Mutational analysis of a minibinder against an oxidoreductase catalytic domain

The target was a pyruvate/ketoisovalerate oxidoreductase catalytic domain-containing protein from Thermodesulfobacteriota, possibly a single domain of it. The site comprised an exposed β-strand and the loops and helices beside it.

Target sequence: MAEYQDVIMAGFGGQGVMLIGNLLAQAGMEQGLEVSFIPVYGAEMRGGTANCTVVLDSHPIGSPLVREPLSTIVLNEPSLDKFQPRLRAGGVQIVNASLVSQGLLDAGLRSVYIPANDMAHELGNVKLANMVALGAWLKATGALPLRAVQEALRRVVSAHYAKLIPVNAQALEAGYNFA

Starting 68-residue binder: MVTFIFQLSKKGAIFTPKETEEELEALKKSELYKEALDTLRFLLNLVETENLSEEAAEKIKEAIKRVE

The predicted pose of the binder on its target:
């Protein structure tokens, strides 16, 4: 029947956290789901994090606020420190192995430990790490079809960067196949 | 920290800004200012292109002016 999924996605500014949030919100809406999207911008001097919360639901969303997410995508160590303790029991976290030491992972949680920066570099641009992480999340949760998210790229990426849509779709697929 | 709450579906959109003036001033001085504008402009375009809500579109436009 109805499917519910939520995710908190977090990283440093410039790691494209808001872009994958936008993409997921766009794809969710195009799939006919109710979507909540809450970007949070912290203006910190050092090691600042940006995060966003996306809720996808086939029913109306009562509260967009998520205290214990079913899933997370954490792209760096400060984000893991902040959001690993909040992950719901039985939830899944996508953790960027390129920037987060494996020893920091709570062994009692489900973790997809993916070297997103290294994989993005192999595709020609380390800035694709956000898409690699999102692809792994799609596989781990089954929240949306990979193709639906890939199709939404044309709505999220500006015309100036339209030539990069194929490699972003490849990055999503790479993360999906890794997980 | 600056927070926006955005809810959408094919049937409509609701935009609820959750910020203080102090938080906005901090955002404007930060490396995150451009990302915030990009996100708000994306949301505005989505709401307008899909004709989801005139009220939400106006609130997003107001938020963009406050961040600029």
């Amino acid at each position: 029947m109805a499917e519910y999924q939520d995710v908190i996605m977090a990283g440093f500014g410039g790691q494209g956290v808001m872009l994958i949030g936008n993409l997921l919100a766009q794809a969710g809406m195009e799939q006919g789901l109710e979507v909540s999207f809450i970007p949070v911008y912290g203006a910190e001097m050092r090691g600042g994090t940006a995060n966003c919360t996306v809720v996808l639901d086939s029913h109306p969303i009562g509260s967009p606020l998520v205290r214990e997410p079913l899933s997370t995508i954490v792209l760096n160590e400060p984000s893991l420190d902040k959001f690993q303790p909040r992950l719901r029991a039985g939830g899944v976290q996508i953790v960027n192995a390129s920037l987060v030491s494996q020893g920091l992972l709570d062994a009692g949680l489900r973790s997809v430990y993916i070297p997103a920066n290294d994989m993005a570099h192999e595709l020609g641009n380390v800035k694709l790490a956000n898409m690699v992480a999102l692809g792994a999340w799609l596989k781990a949760t089954g929240a949306l079809p990979l193709r639906a998210v890939q199709e939404a790229l044309r709505r999220v990426v500006s015309a100036h960067y339209a030539k990069l849509i194929p490699v972003n779709a490849q990055a999503l697929e790479a993360g999906y196949n890794f997980a | 920290m600056v927070t926006f709450i955005f809810q959408l579906s094919k049937k409509g959109a609701i935009f609820t800004p959750k910020e203080t003036e102090e938080e906005l001033e901090a955002l404007k001085k930060s490396e995150l200012y451009k990302e915030a504008l990009d996100t708000l402009r994306f949301l505005l375009n989505l709401v307008e292109t899909e004709n989801l809500s005139e009220e939400a579109a106006e609130k997003i436009k107001e938020a963009i002016k406050r961040v600029e």

All structures and effects on binding were computed, and are plausible estimates rather than measurements.

In the starting complex, binder V2, F4, F6 and L8 formed backbone hydrogen bonds with target Y41, P39, F37 and V35, respectively. The binder's second helix lay alongside these paired strands. Each round mutated the parent, meaning the best binder so far, which was replaced only when a variant outranked it.

After M1L+S9R in round 1, the binder showed a predicted loss in affinity relative to the parent. Leucine rested on target V40 as methionine had, and binder R9 formed a salt bridge with target E34, which serine had only touched. These contacts did not explain the loss.

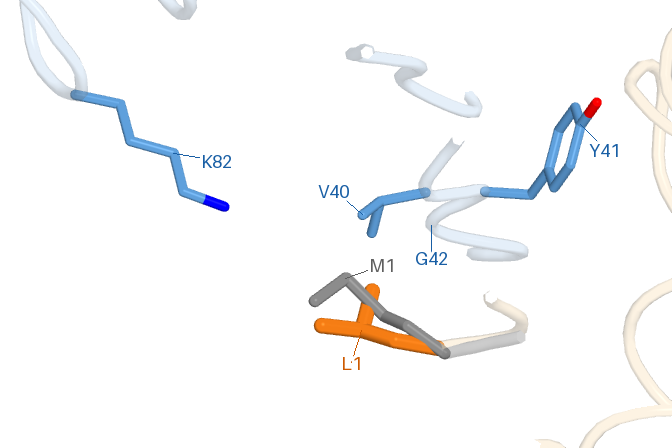
M1L beside target V40, Y41 and G42, with the old side chain in gray, the new one in orange and target residues in blue. Dashes in these pictures mark polar contacts in a single prediction; the text counts only contacts that most of the models share.

With M1G+L43M in round 2, predicted binding went up, and the variant became the parent. Glycine gave up target V40 and only grazed target Y41 and E44. Binder M43 kept leucine's contact with target F37 and also reached target P39, while binder T39 and L46 gained target P39 and Q26, respectively. The flexible methionine may have fitted this nonpolar patch better, but neither mutation was tested alone.

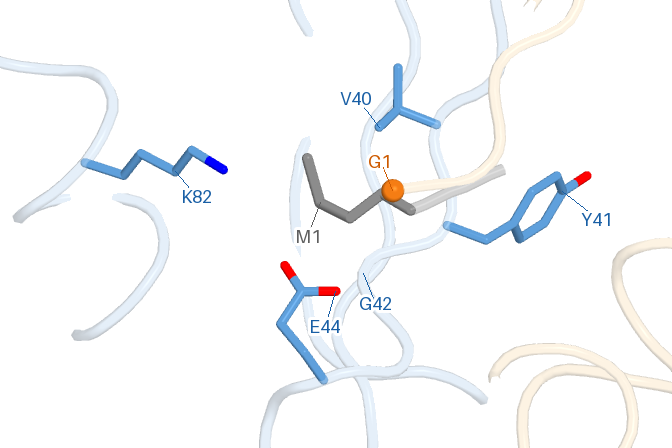
M1G near target V40, Y41 and E44.

In round 3, the computed affinity of L8H+E35N declined sharply relative to the parent. The variant could not be placed reliably on the target. In the parent, L8 had lain against target M29 and V35, and E35 had hydrogen-bonded to the backbone of target G14. Polar histidine may have suited the hydrophobic patch poorly, and the shorter asparagine may have fallen short of the loop.

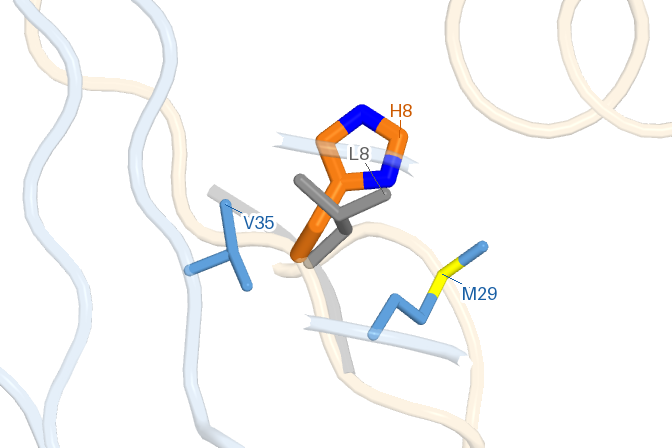
L8H with target M29 and V35.

The predicted affinity conferred by F6L+L32K in round 4 trailed far behind that of the parent, and no dependable binding mode emerged. Binder F6 had packed against target F37, and binder L32 against target Y41, A43 and G48. Losing an aromatic ring or placing a charge in the largely nonpolar loop contact could each have been responsible.

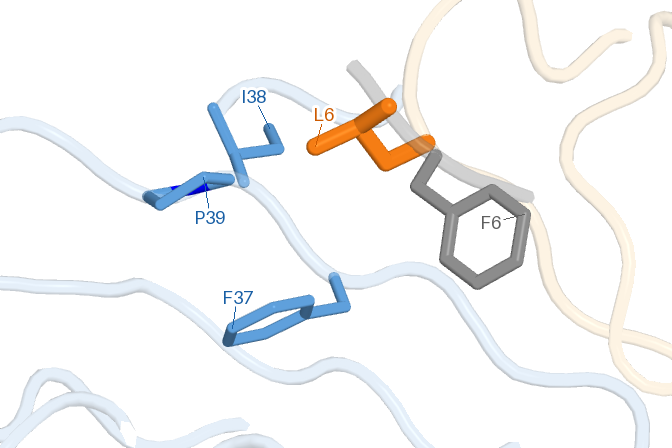
F6L beside target F37, I38 and P39.

When G1R+T3I was introduced in round 5, modelled affinity fell. Arginine only brushed the target, and binder position 3 shifted from target V40 to Y41. Despite some new packing elsewhere, binder V2 and F4 lost their backbone hydrogen bonds to the target, and binder L8 left target M29. This suggested that the strand pairing had frayed.

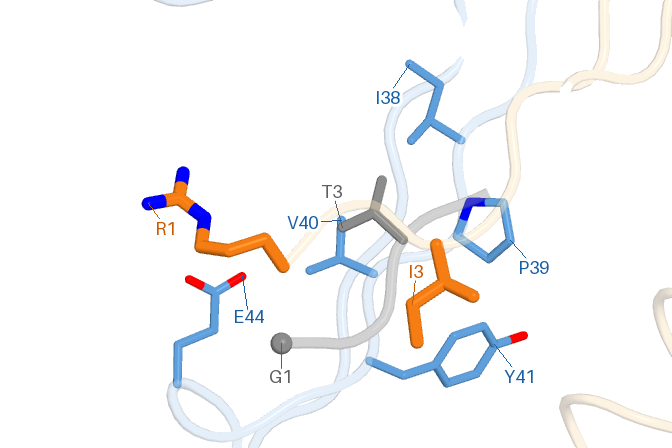
G1R+T3I along target I38, P39, V40 and Y41.

Round 6 flagged F4M+F42N as likely, by prediction, to bind far more loosely than the parent. Its bound position was uncertain. Binder F4 had covered target P39 and Y41, while binder F42 had met target N22 and V156. Both broad ring surfaces were removed together, so their contributions could not be separated.

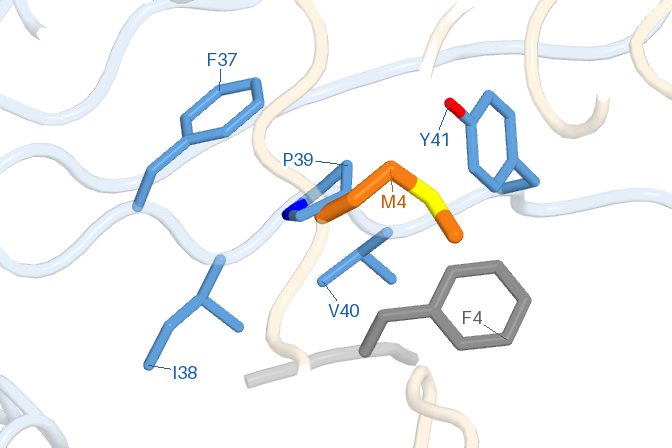
F4M overlaid on the parent's pose, near target F37, P39 and Y41.

After S9M+L32S in round 7, the binder showed a large predicted loss in affinity and had no well-defined placement. Binder S9 had touched target E34, and binder L32 had nestled among target Y41, A43 and G48. Serine was probably too small and polar to replace that leucine, although S9M may also have contributed.

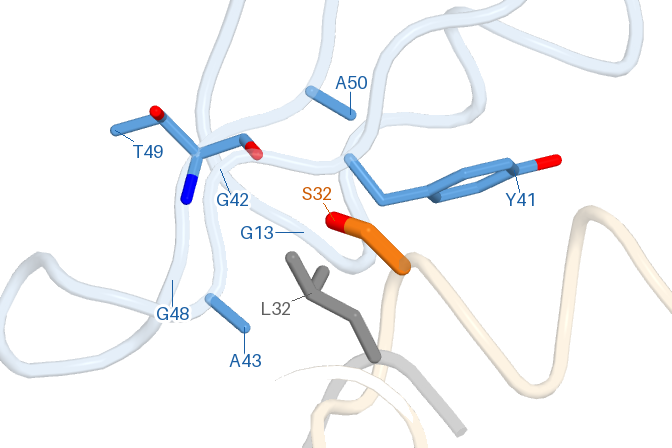
L32S overlaid on the parent's pose, among target Y41, G42, A43 and G48.

With Q7I+T39W in round 8, predicted binding went down steeply, and the complex could not be modelled with confidence. Binder Q7 had made only glancing contacts. Binder T39, however, had sat against target F37 and P39 and hydrogen-bonded to target Y41. Tryptophan removed the threonine hydroxyl and was probably too bulky for that space.

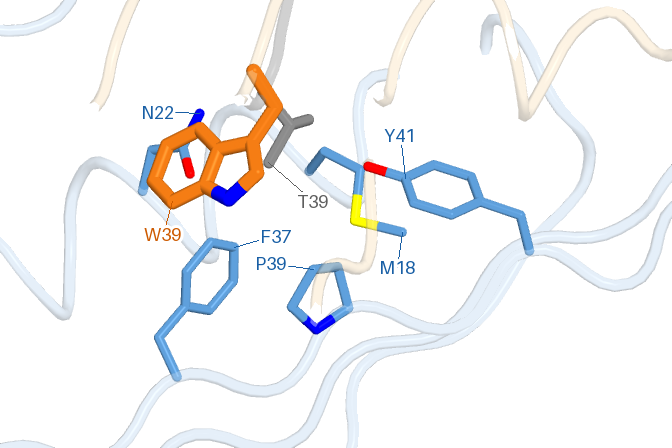
T39W overlaid on the parent's pose, near target F37, P39 and Y41.

In round 9, the computed affinity of F4I+E31D declined greatly relative to the parent. Binder I4 kept its backbone bond and packing with target P39 but no longer reached target Y41. Binder L8 also lost target M29, and binder T39 lost target P39. Neither acid at binder position 31 made a lasting contact, so the missing phenyl ring was the likelier cause.

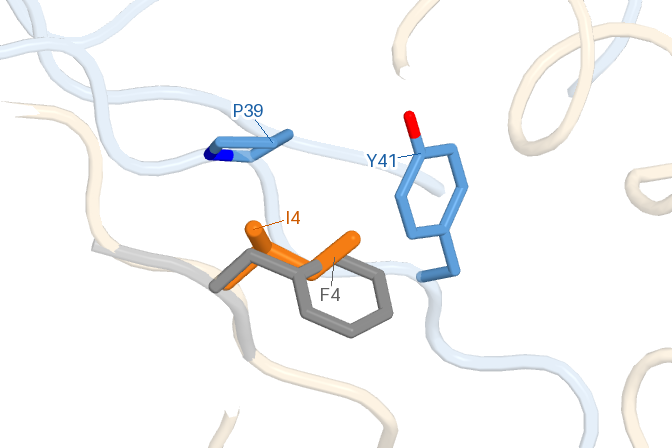
F4I with target P39 and Y41.

The predicted affinity conferred by S9V+F42I in round 10 fell well short of the parent's, with no trustworthy bound structure. Valine replaced the serine beside target E34, and isoleucine replaced the ring spanning target N22 and V156. Isoleucine is hydrophobic but shorter than phenylalanine, and may have been unable to bridge these two target helices.

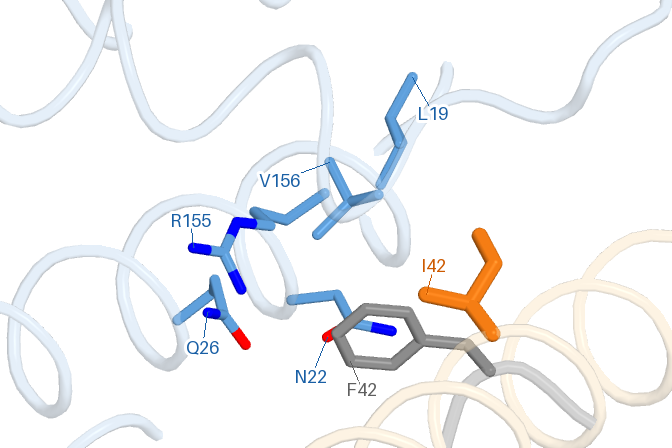
F42I near target N22, Q26, R155 and V156.

When V2I+K10R was introduced in round 11, modelled affinity fell. Binder I2 retained the backbone bond to target Y41. Where lysine had leaned on target E30, arginine hydrogen-bonded to that residue's backbone and touched target G32. The contacts offered no clear reason for the decline.

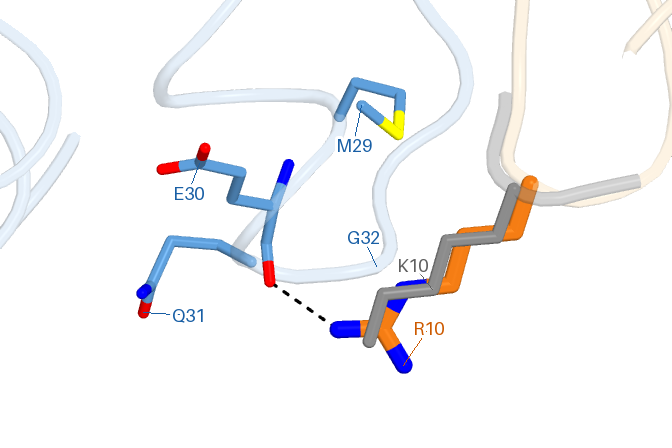
K10R beside target M29, E30 and G32.

Round 12 flagged K10A+F42I as probably much looser than the parent in predicted binding, and its orientation on the target was unresolved. Alanine removed the side chain that had reached target E30, and isoleucine again replaced the ring against target N22 and V156. A second large loss involving F42I pointed toward that mutation without isolating it.

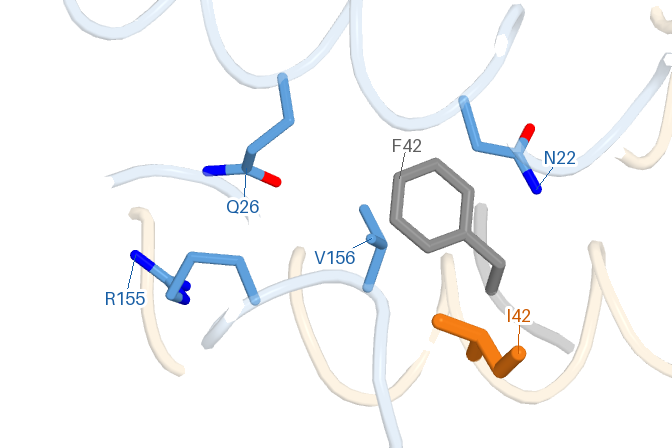
F42I overlaid on the parent's pose, with target N22, Q26, R155 and V156.

After E19Y+E31P in round 13, the binder showed a predicted gain in affinity, and both mutations were carried forward. Neither position contacted the target consistently, before or after. Binder A26 gained target A43, while binder S9, K10 and T39 lost packing with target E34, E30 and P39, respectively, so the contacts did not account for the gain. Proline is often favorable at the start of a helix, and binder P31 may have steadied the second helix.

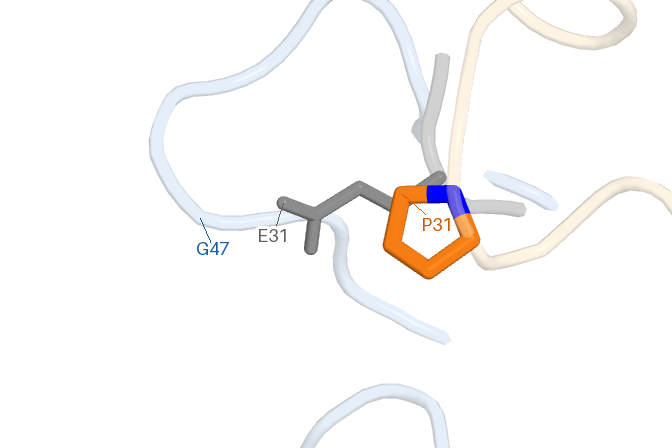
E31P near target G47.

With L8D+S30V in round 14, predicted binding dropped far below that of the new parent, and no reliable complex was obtained. Binder S30, in a loop, had merely skimmed target A43, whereas binder L8 had rested on target M29 and paired with target V35. Burying a carboxylate there would be costly, and as with L8H, the result was consistent with a need for a nonpolar side chain.

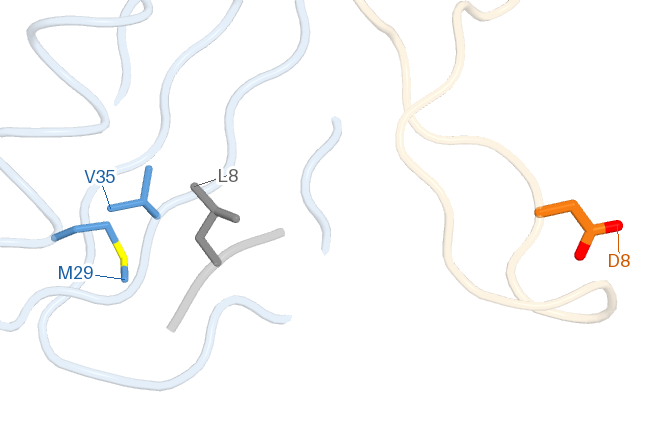
L8D overlaid on the parent's pose, with target M29 and V35.

In round 15, the computed affinity of F4I+K10L declined steeply relative to the parent, leaving the binding mode uncertain. Binder K10 had been in only marginal contact with target M29 and G32. As in round 9, removal of the binder F4 ring from target P39 and Y41 was the more plausible explanation.

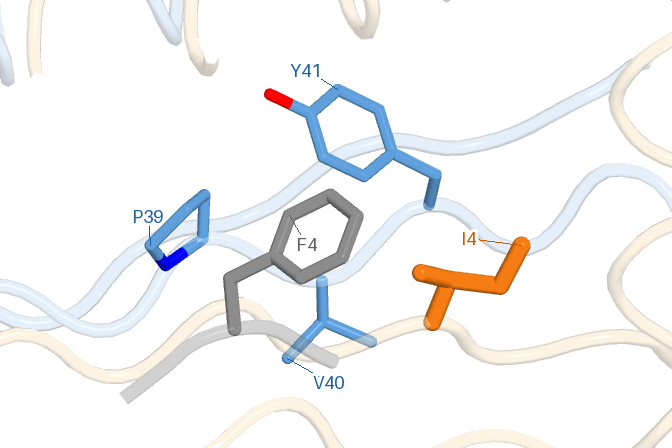
F4I overlaid on the parent's pose, beside target P39, V40 and Y41.

The predicted affinity conferred by Y33R+F42W in round 16 exceeded that of the parent, which this variant replaced. Binder position 33 had no stable target contact as either residue. Binder W42 kept the contacts with target N22 and V156, added target A25, Q26 and F37, and hydrogen-bonded to target Q26. The larger indole, with its NH donor, appeared well matched to this partly polar pocket, although a contribution from Y33R could not be excluded.

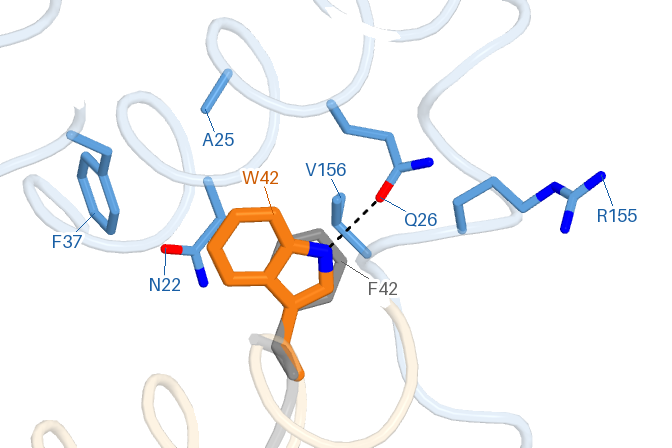
F42W among target N22, A25, Q26, F37 and V156.

When T3W+K10L was introduced in round 17, modelled affinity roughly held, and the parent was retained. Binder W3 kept target V40 and added target I38, while binder position 10 moved from target E30 to M29. Binder L46 gained target Q26, but binder I5 lost target P64 and binder W42 lost target A25, so the changes may have cancelled. The tolerance of K10L here further implicated F4I in round 15.

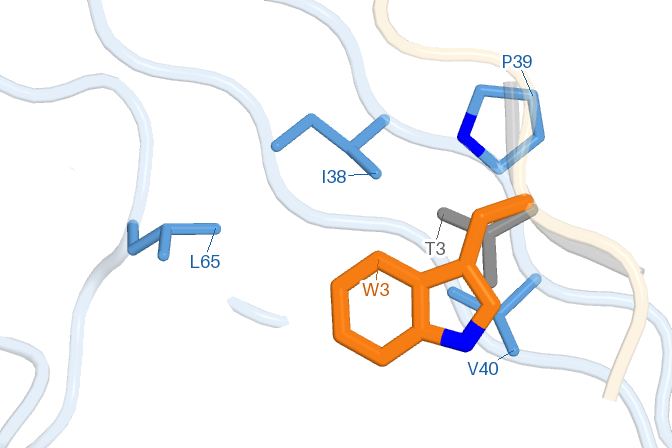
T3W beside target I38, P39 and V40.

The best design was the round 16 variant, which carried M1G+E19Y+E31P+Y33R+F42W+L43M. It ranked far above the starting binder, and its interface was predicted with confidence.

Final sequence: GVTFIFQLSKKGAIFTPKYTEEELEALKKSPLRKEALDTLRWMLNLVETENLSEEAAEKIKEAIKRVE

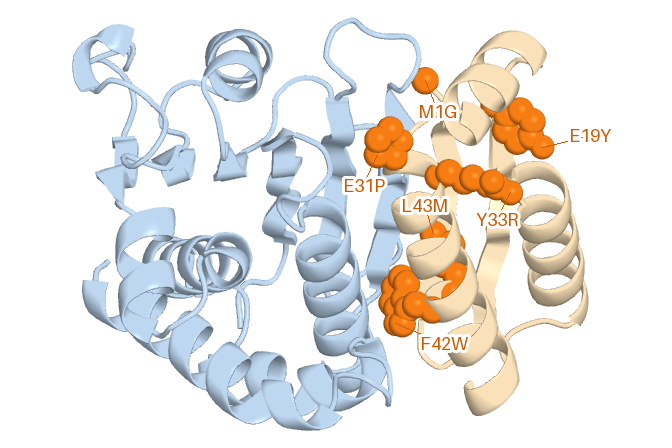
The final complex, with the target in pale blue, the binder in pale orange and side chains that differ from the start as orange spheres.

Overall, the predictions favored a binder strand paired through positions 2, 4, 6 and 8 with the target strand from Y41 to V35. Its preferred side chains were phenylalanine at position 4 against target P39 and Y41, phenylalanine at 6 against target F37, and leucine at 8 against target M29 and V35. On the binder's second helix, they favored a nonpolar L32 near target Y41 and A43, an E35 able to reach the backbone of target G14, and a small T39 hydrogen-bonded to target Y41. They also favored a large aromatic at binder position 42, best of all tryptophan, between target N22, Q26 and V156, and a flexible M43 over target F37 and P39.

The predictions disfavored smaller or non-aromatic replacements for the interface rings, polar or charged residues at binder positions 8 and 32, bulk at 39, and N-terminal changes that disturbed the strand pairing. Variants with new polar contacts from binder positions 9 or 10 brought no predicted benefit. Because all mutations were made in pairs, these preferences for individual positions remained inferences.